Side-chain replacements in a nanobody against glutamate racemase

The target was glutamate racemase from Caldisericota.

Target sequence: MANPKPIGIFDSGVGGLSVVRSIRKVLPNENIIYVGDLKHFPYGTKTEEEVKTFAKNITKFLISQGVKLIIVACNTVSSIAMDDLRVLAKPIEVIGMIQSGAEYAVKTTKIKKVGVISTPLTARKHAYKNEIKKLDSSIEVFEVGSQELVNLVEDGVSFNDYACALAREKLEEPLSNGIDTLVLGCTHFPFLYKVVKNVVGEKVEVIDPAEYIAIRTVEYLKEIGENKDSQKTVFYTTYDKDSFKEKLSLFLDIENPEVYEVDI

Starting nanobody, numbered sequentially along the chain: QVQLQESGGGLVQPGGSLRLSCAASGSISSINKMGWYRQTPGNQRELVATINSLFPPKYADSLKGRFTISRENAENTVYLQMNSLKPEDTAIYYCKYLKLTSDDDVAAYWGQGTQVTVSS

A model of the two together, with the target as the first chain:
Amino acid sequence: MANPKPIGIFDSGVGGLSVVRSIRKVLPNENIIYVGDLKHFPYGTKTEEEVKTFAKNITKFLISQGVKLIIVACNTVSSIAMDDLRVLAKPIEVIGMIQSGAEYAVKTTKIKKVGVISTPLTARKHAYKNEIKKLDSSIEVFEVGSQELVNLVEDGVSFNDYACALAREKLEEPLSNGIDTLVLGCTHFPFLYKVVKNVVGEKVEVIDPAEYIAIRTVEYLKEIGENKDSQKTVFYTTYDKDSFKEKLSLFLDIENPEVYEVDI
Amino acid sequence: QVQLQESGGGLVQPGGSLRLSCAASGSISSINKMGWYRQTPGNQRELVATINSLFPPKYADSLKGRFTISRENAENTVYLQMNSLKPEDTAIYYCKYLKLTSDDDVAAYWGQGTQVTVSS
């Protein structure tokens, strides 16, 4: 079954480009439309009603572009608007970041003990815990936040003894409870994979939600068809396309990316 | 804040070589991209070369084989080796640093520039 329609991906900013990278790695022939809503960035300072409005408008735009699938790469939107977006986009499937990370954890854990390391805000909201429990209430979830580990990535650290000691401290509770799975609930933490893996050991599976979104998409395309023609990736931003084009180059190895500015 | 210290510019004869350096300090990130851009009067800055924490170096097509960008391990210093210099390479060369911020955004920083002049 051939289906040349694009996959639509959106985020409030640039963090969702990690999802674009993951999709391109496993589905290099798929057409992709990405929307970064820089006009309203950051979503964390907006009301829930504002965020729902922004997400609905982006979803309407993606529908108008003829997408076959919508991926919500924004943790904030994923936590508050998925039901609204699924109703709006029907029959187009909508896959969320937190929902995907939760699904991955549920499918990965064998002893039903899952750790999540995220930002302090995400951990305080219990975003991953709530989604995991929704899928399987028998799973024990140990969710911790660390701004200090985020700061280490921003300080240029990818591996050292101090980072390992800090990660060991932050992961003490999940590890002492015997987790078999750890979710990397922040876009910075995959860059500390060696640190995290050193601390949790080989018996704990470390998972990145962005990788699972790519796996989930492969499985879903078996139902609706893959693109078999030439590939195209198109980027839209709601503000300052020259700045957005520059930001793309940090995450993606695309020469002369096709970037448009839109009023959504 | 990131500060960039550029050095190595100067006057050189056609066919000569120069090595530019750019040291980044301050709030550095392991998720970054550094590079060199150049500017002649009345024109926009143009890409010369970049080096990224995730990808191999990239070069402007017109500069293939003459320029090499490299990075000093753990020092956050990048170098631009410029060989077989031509008068058309005369420009101000700027270092640029991009980093991922804690808000999943990217911040950009520029050096003050170093003059390269190629003349006989």

All structures and binding effects described here were predicted, not measured.

1. With D104M, the modelled complex seemed far more loosely bound than with the starting nanobody, which remained the template. Asp104, in CDR3, had only grazed the target's Val14, Gly15 and Thr187, yet the mutant could not be placed reliably. Such light contacts did not explain the loss.

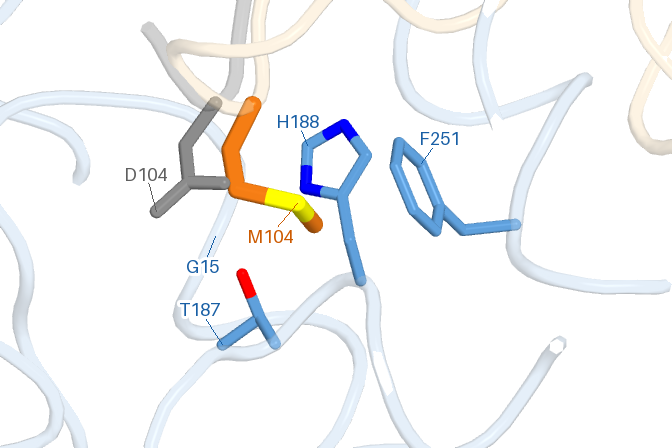
D104M near target Gly15, Thr187, His188 and Phe251, with the old side chain gray, the new one orange and target residues blue. In every panel, a dashed line is a polar contact in that particular model; the description keeps to bonds found in a majority of the models.

2. The prediction for I28G + L100I was strongly affinity-reducing. Ile28 in CDR1 had formed backbone hydrogen bonds with target Asp155 and Gly156, while Leu100 in CDR3 rested against target His188 and Phe251. No dependable binding mode emerged. Glycine's flexibility or isoleucine's branching near the backbone could have been responsible.

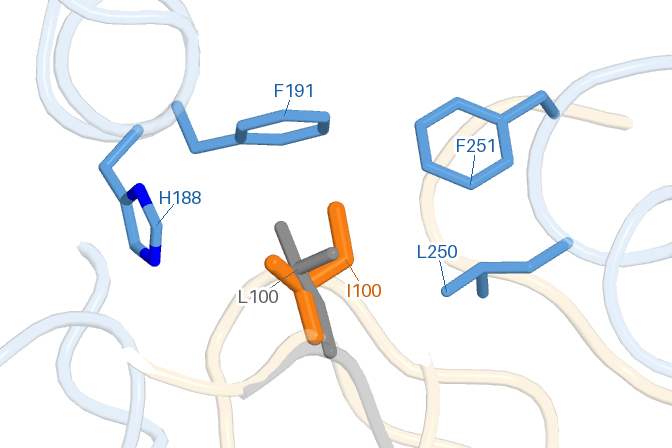
L100I among target His188, Phe191, Leu250 and Phe251.

3. The change was T101V, and the binder's predicted hold became much tighter. In CDR3, the backbone of Thr101 had hydrogen-bonded to target His188, whereas Val101 merely brushed target Glu154. However, binder Asp103 and Asp104 gained hydrogen bonds to target Thr187 and Ser12, respectively, suggesting that the loop had settled more favorably. This mutant became the template.

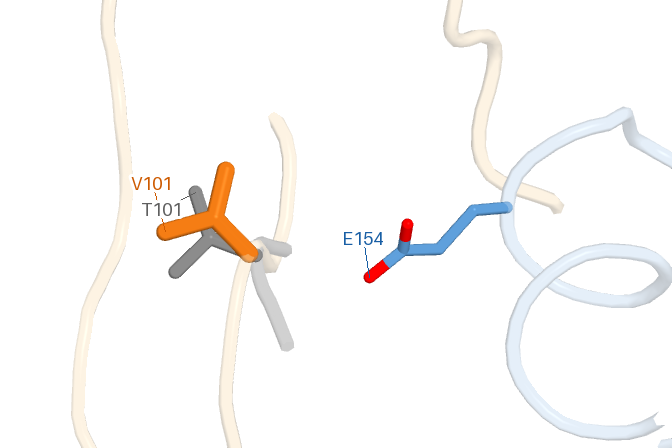
T101V beside target Glu154.

4. With I31T + D103T, the complex was predicted to be far more loosely bound. Ile31 in CDR1 had lain against target Phe191 and Leu250, and Asp103 had hydrogen-bonded to target Thr187. The mutant's placement was uncertain. A smaller, polar residue may have suited that hydrophobic patch poorly, although neither replacement was tested alone.

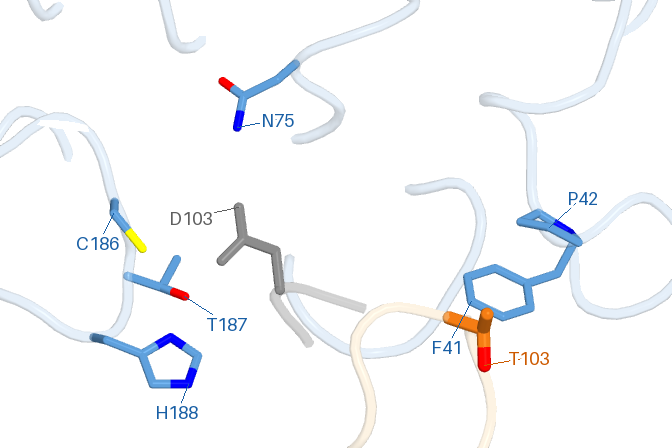
D103T, overlaid on the earlier pose, near target Phe41, Thr187 and His188.

5. S30D was computed to be strongly affinity-reducing. Ser30 in CDR1 had hydrogen-bonded to the target backbone at Val153, Gly156 and Val157. Asp30 bonded at Gly156 and Ser158 in a shifted pose, and binder Ile28 and Ser29 lost backbone bonds, although Ile31 gained one. The larger, charged group probably fitted this target loop less well.

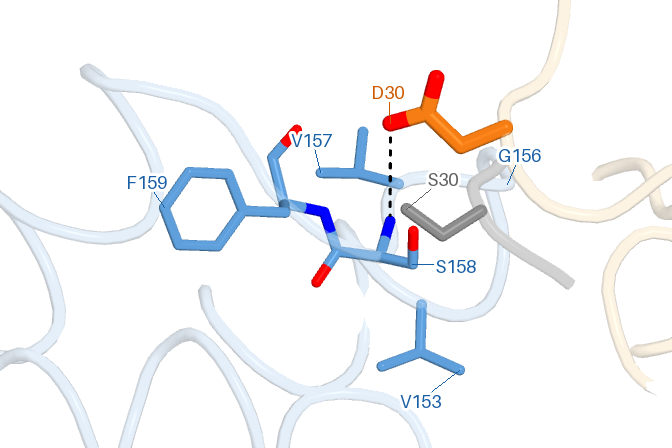
S30D beside target Val153, Gly156, Val157 and Ser158.

6. The change P56S + D105W left the expected hold much looser. Pro56 in CDR2 had scarcely reached target Asp253, while Asp105 in CDR3 contacted target Phe41 and formed a salt bridge with Lys247. No reliable complex was obtained. Trading that charge pair for a bulky ring was a plausible cause, as was losing proline's rigidity.

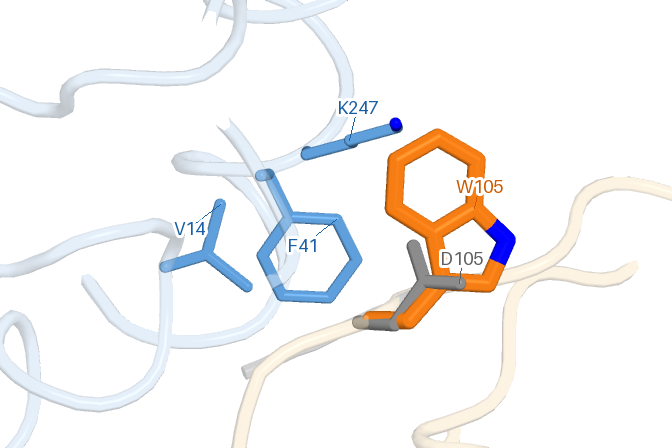
D105W near target Val14, Phe41 and Lys247.

7. With S29F + D103L, the modelled complex seemed much more loosely bound. Ser29 in CDR1 had shared a backbone hydrogen bond with target Glu154; Phe29 leaned on target Asp155 instead. Position 103 exchanged its bond to target Thr187 for packing against Glu154 and His188. Binder Lys33 gained salt bridges, but Ile28 and Ser30 lost backbone bonds, perhaps at greater cost.

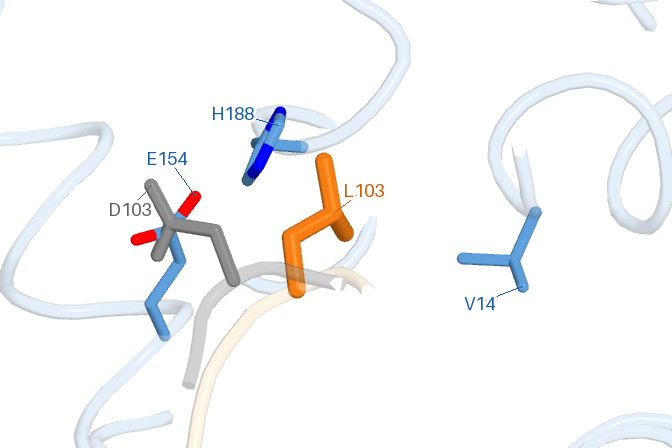
D103L near target Val14, Glu154 and His188, with the old binder overlaid on the new pose.

8. The prediction for S29Y + D104H was strongly affinity-reducing. Ser29 had adjoined target Glu154. Asp104, though close to the like charge of target Asp11, had hydrogen-bonded to target Ser12 and the Gly15 backbone. The mutant found no convincing position, possibly because histidine could not imitate the carboxylate or tyrosine crowded CDR1.

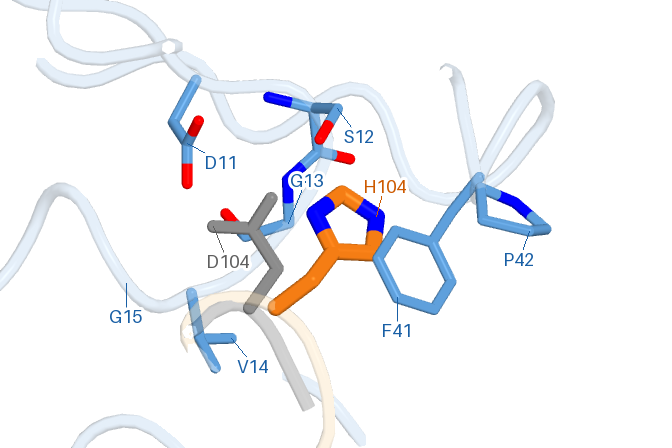
D104H, overlaid on the earlier pose, near target Asp11, Ser12, Gly15 and Phe41.

9. The change was S102A, and the predicted hold became looser. In CDR3, Ser102 had lightly touched target His188, and Ala102 only skimmed target Glu154. The effect appeared indirect: binder Asp103 lost its bond to target Thr187, while Asp104 bonded there and gave up its bonds to target Ser12 and Gly15.

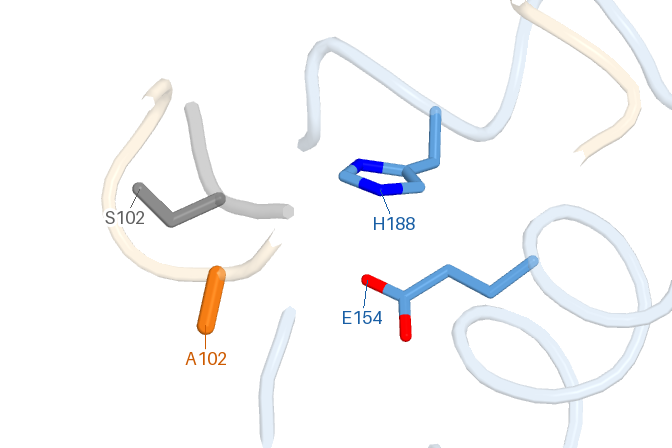
S102A near target Glu154 and His188.

10. With K33T + V106W, the complex was expected to be far more loosely bound. Lys33 in CDR1 had hydrogen-bonded to target Ser249, and Val106 in CDR3 had nestled against target Lys247 and Leu250. The new arrangement could not be established. Threonine may have been too short, or tryptophan too large.

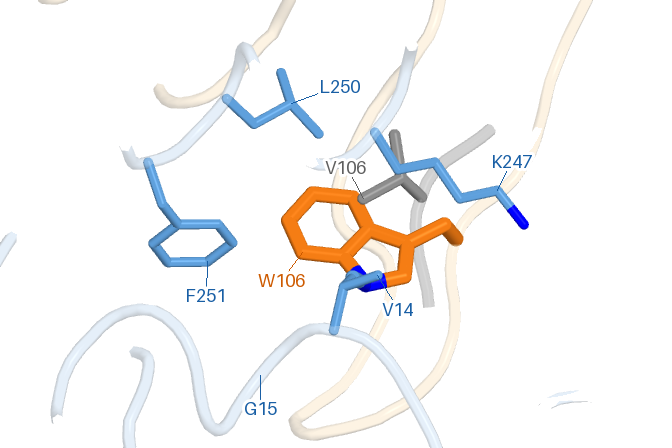
V106W near target Lys247, Leu250 and Phe251.

11. K58M + D103R was predicted to be affinity-enhancing. In CDR2, Lys58's salt bridge to target Asp253 gave way to methionine packing against Asp253 and Glu255. Position 103 traded its bond to target Thr187 for one from its own backbone to target Glu154. The pose shifted, and binder Ser30 gained bonds to target Ser158 as Ile28 and Ser29 lost backbone bonds. Neither replacement could be credited alone, and both entered the template.

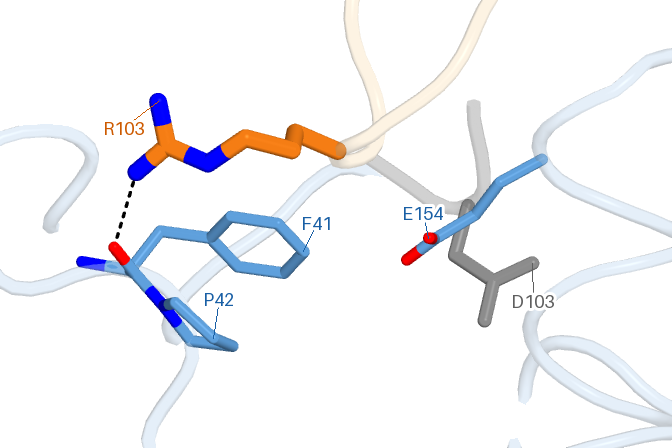
D103R near target Phe41, Pro42 and Glu154, with the old binder overlaid on the new pose.

12. The change S102R + D104E tightened the computed hold. Ser102 had shared a backbone bond with target Glu154; Arg102 lay along target Asn151 and Glu154 and formed a salt bridge with Asp155. Glu104 kept aspartate's bond to the target's Val14 backbone, packed against His188 instead of bonding to it, and bonded through its own backbone to Glu154. Its nearby like charge was now target Asp11 rather than Glu154. Better charge pairing and longer reach may both have helped, and the pair joined the template.

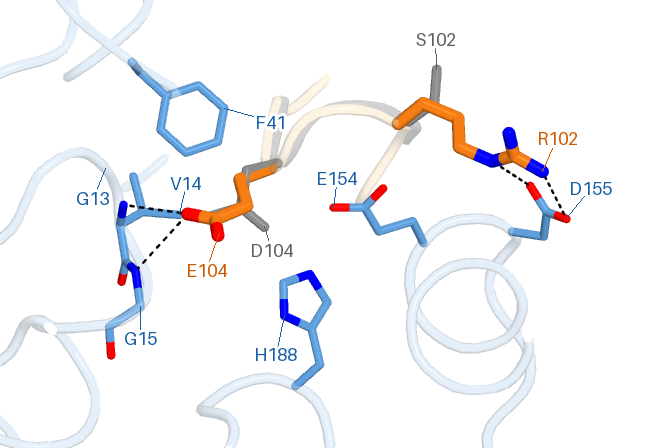
S102R + D104E near target Val14, Phe41, Glu154, Asp155 and His188.

13. With L98R + R103D, the modelled complex seemed far more loosely bound. Leu98 in CDR3 had sat against target Glu246, Ser249 and Leu250, and Arg103's backbone had bonded to target Glu154. No trustworthy placement resulted. Since earlier templates had accommodated Asp103, suspicion fell more on the long, charged Arg98, though its effect was not isolated.

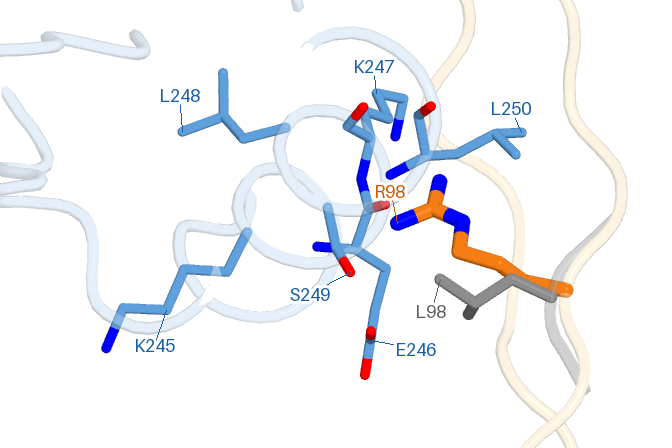
L98R, overlaid on the earlier pose, near target Glu246, Ser249 and Leu250.

14. I31L + L98V was computed to be strongly affinity-reducing. Ile31 had contacted target Phe191, and Leu98 the target helix bearing Leu250. Both replacements stayed hydrophobic, yet the binding mode became uncertain, suggesting that shape mattered at one or both sites.

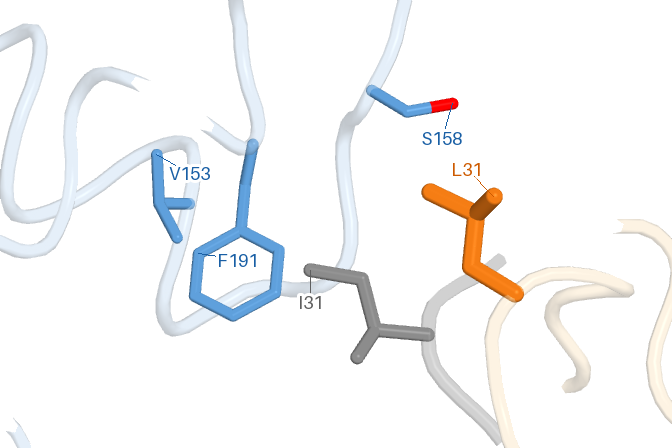
I31L, overlaid on the earlier pose, near target Val153, Ser158 and Phe191.

15. The change was F55L + L100M, and the predicted hold became much looser. Phe55 in CDR2 had pressed against target Arg21, Phe251, Leu252 and Asp253, and Leu100 against target Val153, Glu154 and Phe251. The mutant could not be positioned with confidence. Loss of the broad aromatic face or methionine's flexibility may have spoiled the packing.

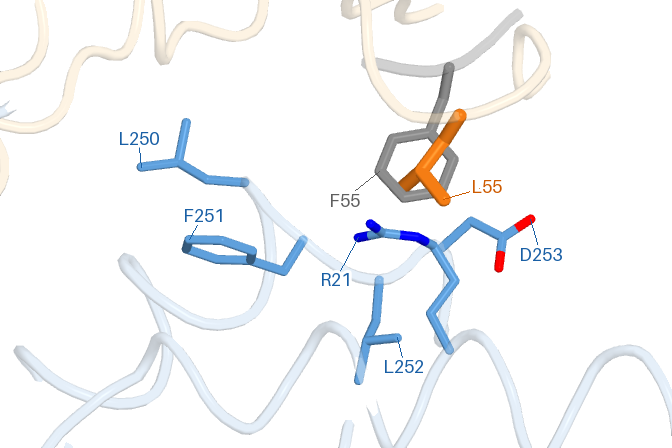
F55L near target Arg21, Phe251, Leu252 and Asp253.

16. With K96L + R102K, the complex was predicted to be far more loosely bound. In CDR3, Lys96 and Arg102 had formed salt bridges with target Glu246 and Asp155, respectively. The mutant's geometry remained unresolved. Leucine removed a charge while lysine retained one, making K96L the likelier, but unproven, cause.

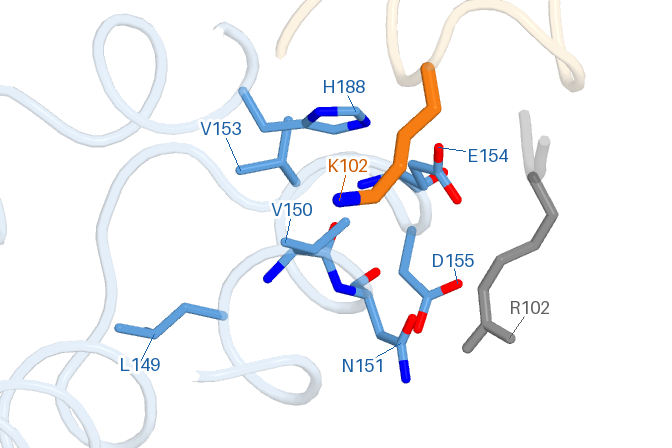
R102K, overlaid on the earlier pose, near target Asn151, Glu154 and Asp155.

The best design was mutant 12, which carried K58M + T101V + S102R + D103R + D104E and was predicted to bind far better than the starting nanobody.

Its sequence: QVQLQESGGGLVQPGGSLRLSCAASGSISSINKMGWYRQTPGNQRELVATINSLFPPMYADSLKGRFTISRENAENTVYLQMNSLKPEDTAIYYCKYLKLVRREDVAAYWGQGTQVTVSS

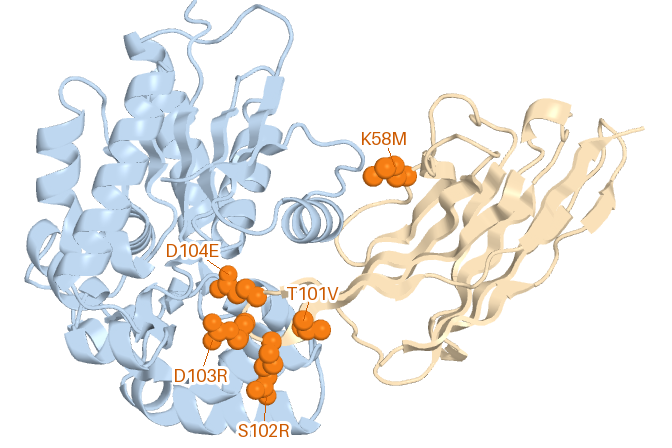
The whole final complex, with the target pale blue, the binder pale orange and side chains differing from the start as orange spheres.

The predictions favored a binder that covered the target's Phe191, Leu250 and Phe251 with closely fitting hydrophobic side chains: Ile31, Leu54, Phe55, Leu98, Leu100 and Val106. Around these lay complementary charges, with binder Lys33 facing target Asp253 and Glu255, Lys96 facing Glu246, Arg102 facing Asp155, and Asp105 facing Lys247. A small, polar Ser30 suited the target loop around Gly156, and an acidic residue at binder position 104 suited the target backbone near Val14. Val101 gave the clearest gain, apparently indirectly, whereas Met58 with Arg103, and Arg102 with Glu104, were supported only as pairs.

The predictions disfavored aspartate at binder position 30, alanine at 102 and methionine at 104. Less certainly, because the evidence came from paired replacements, they argued against bulky aromatics at 29, 105 and 106, removing the charges at 33, 96 and 105, and even conservative reshaping of the hydrophobic contacts.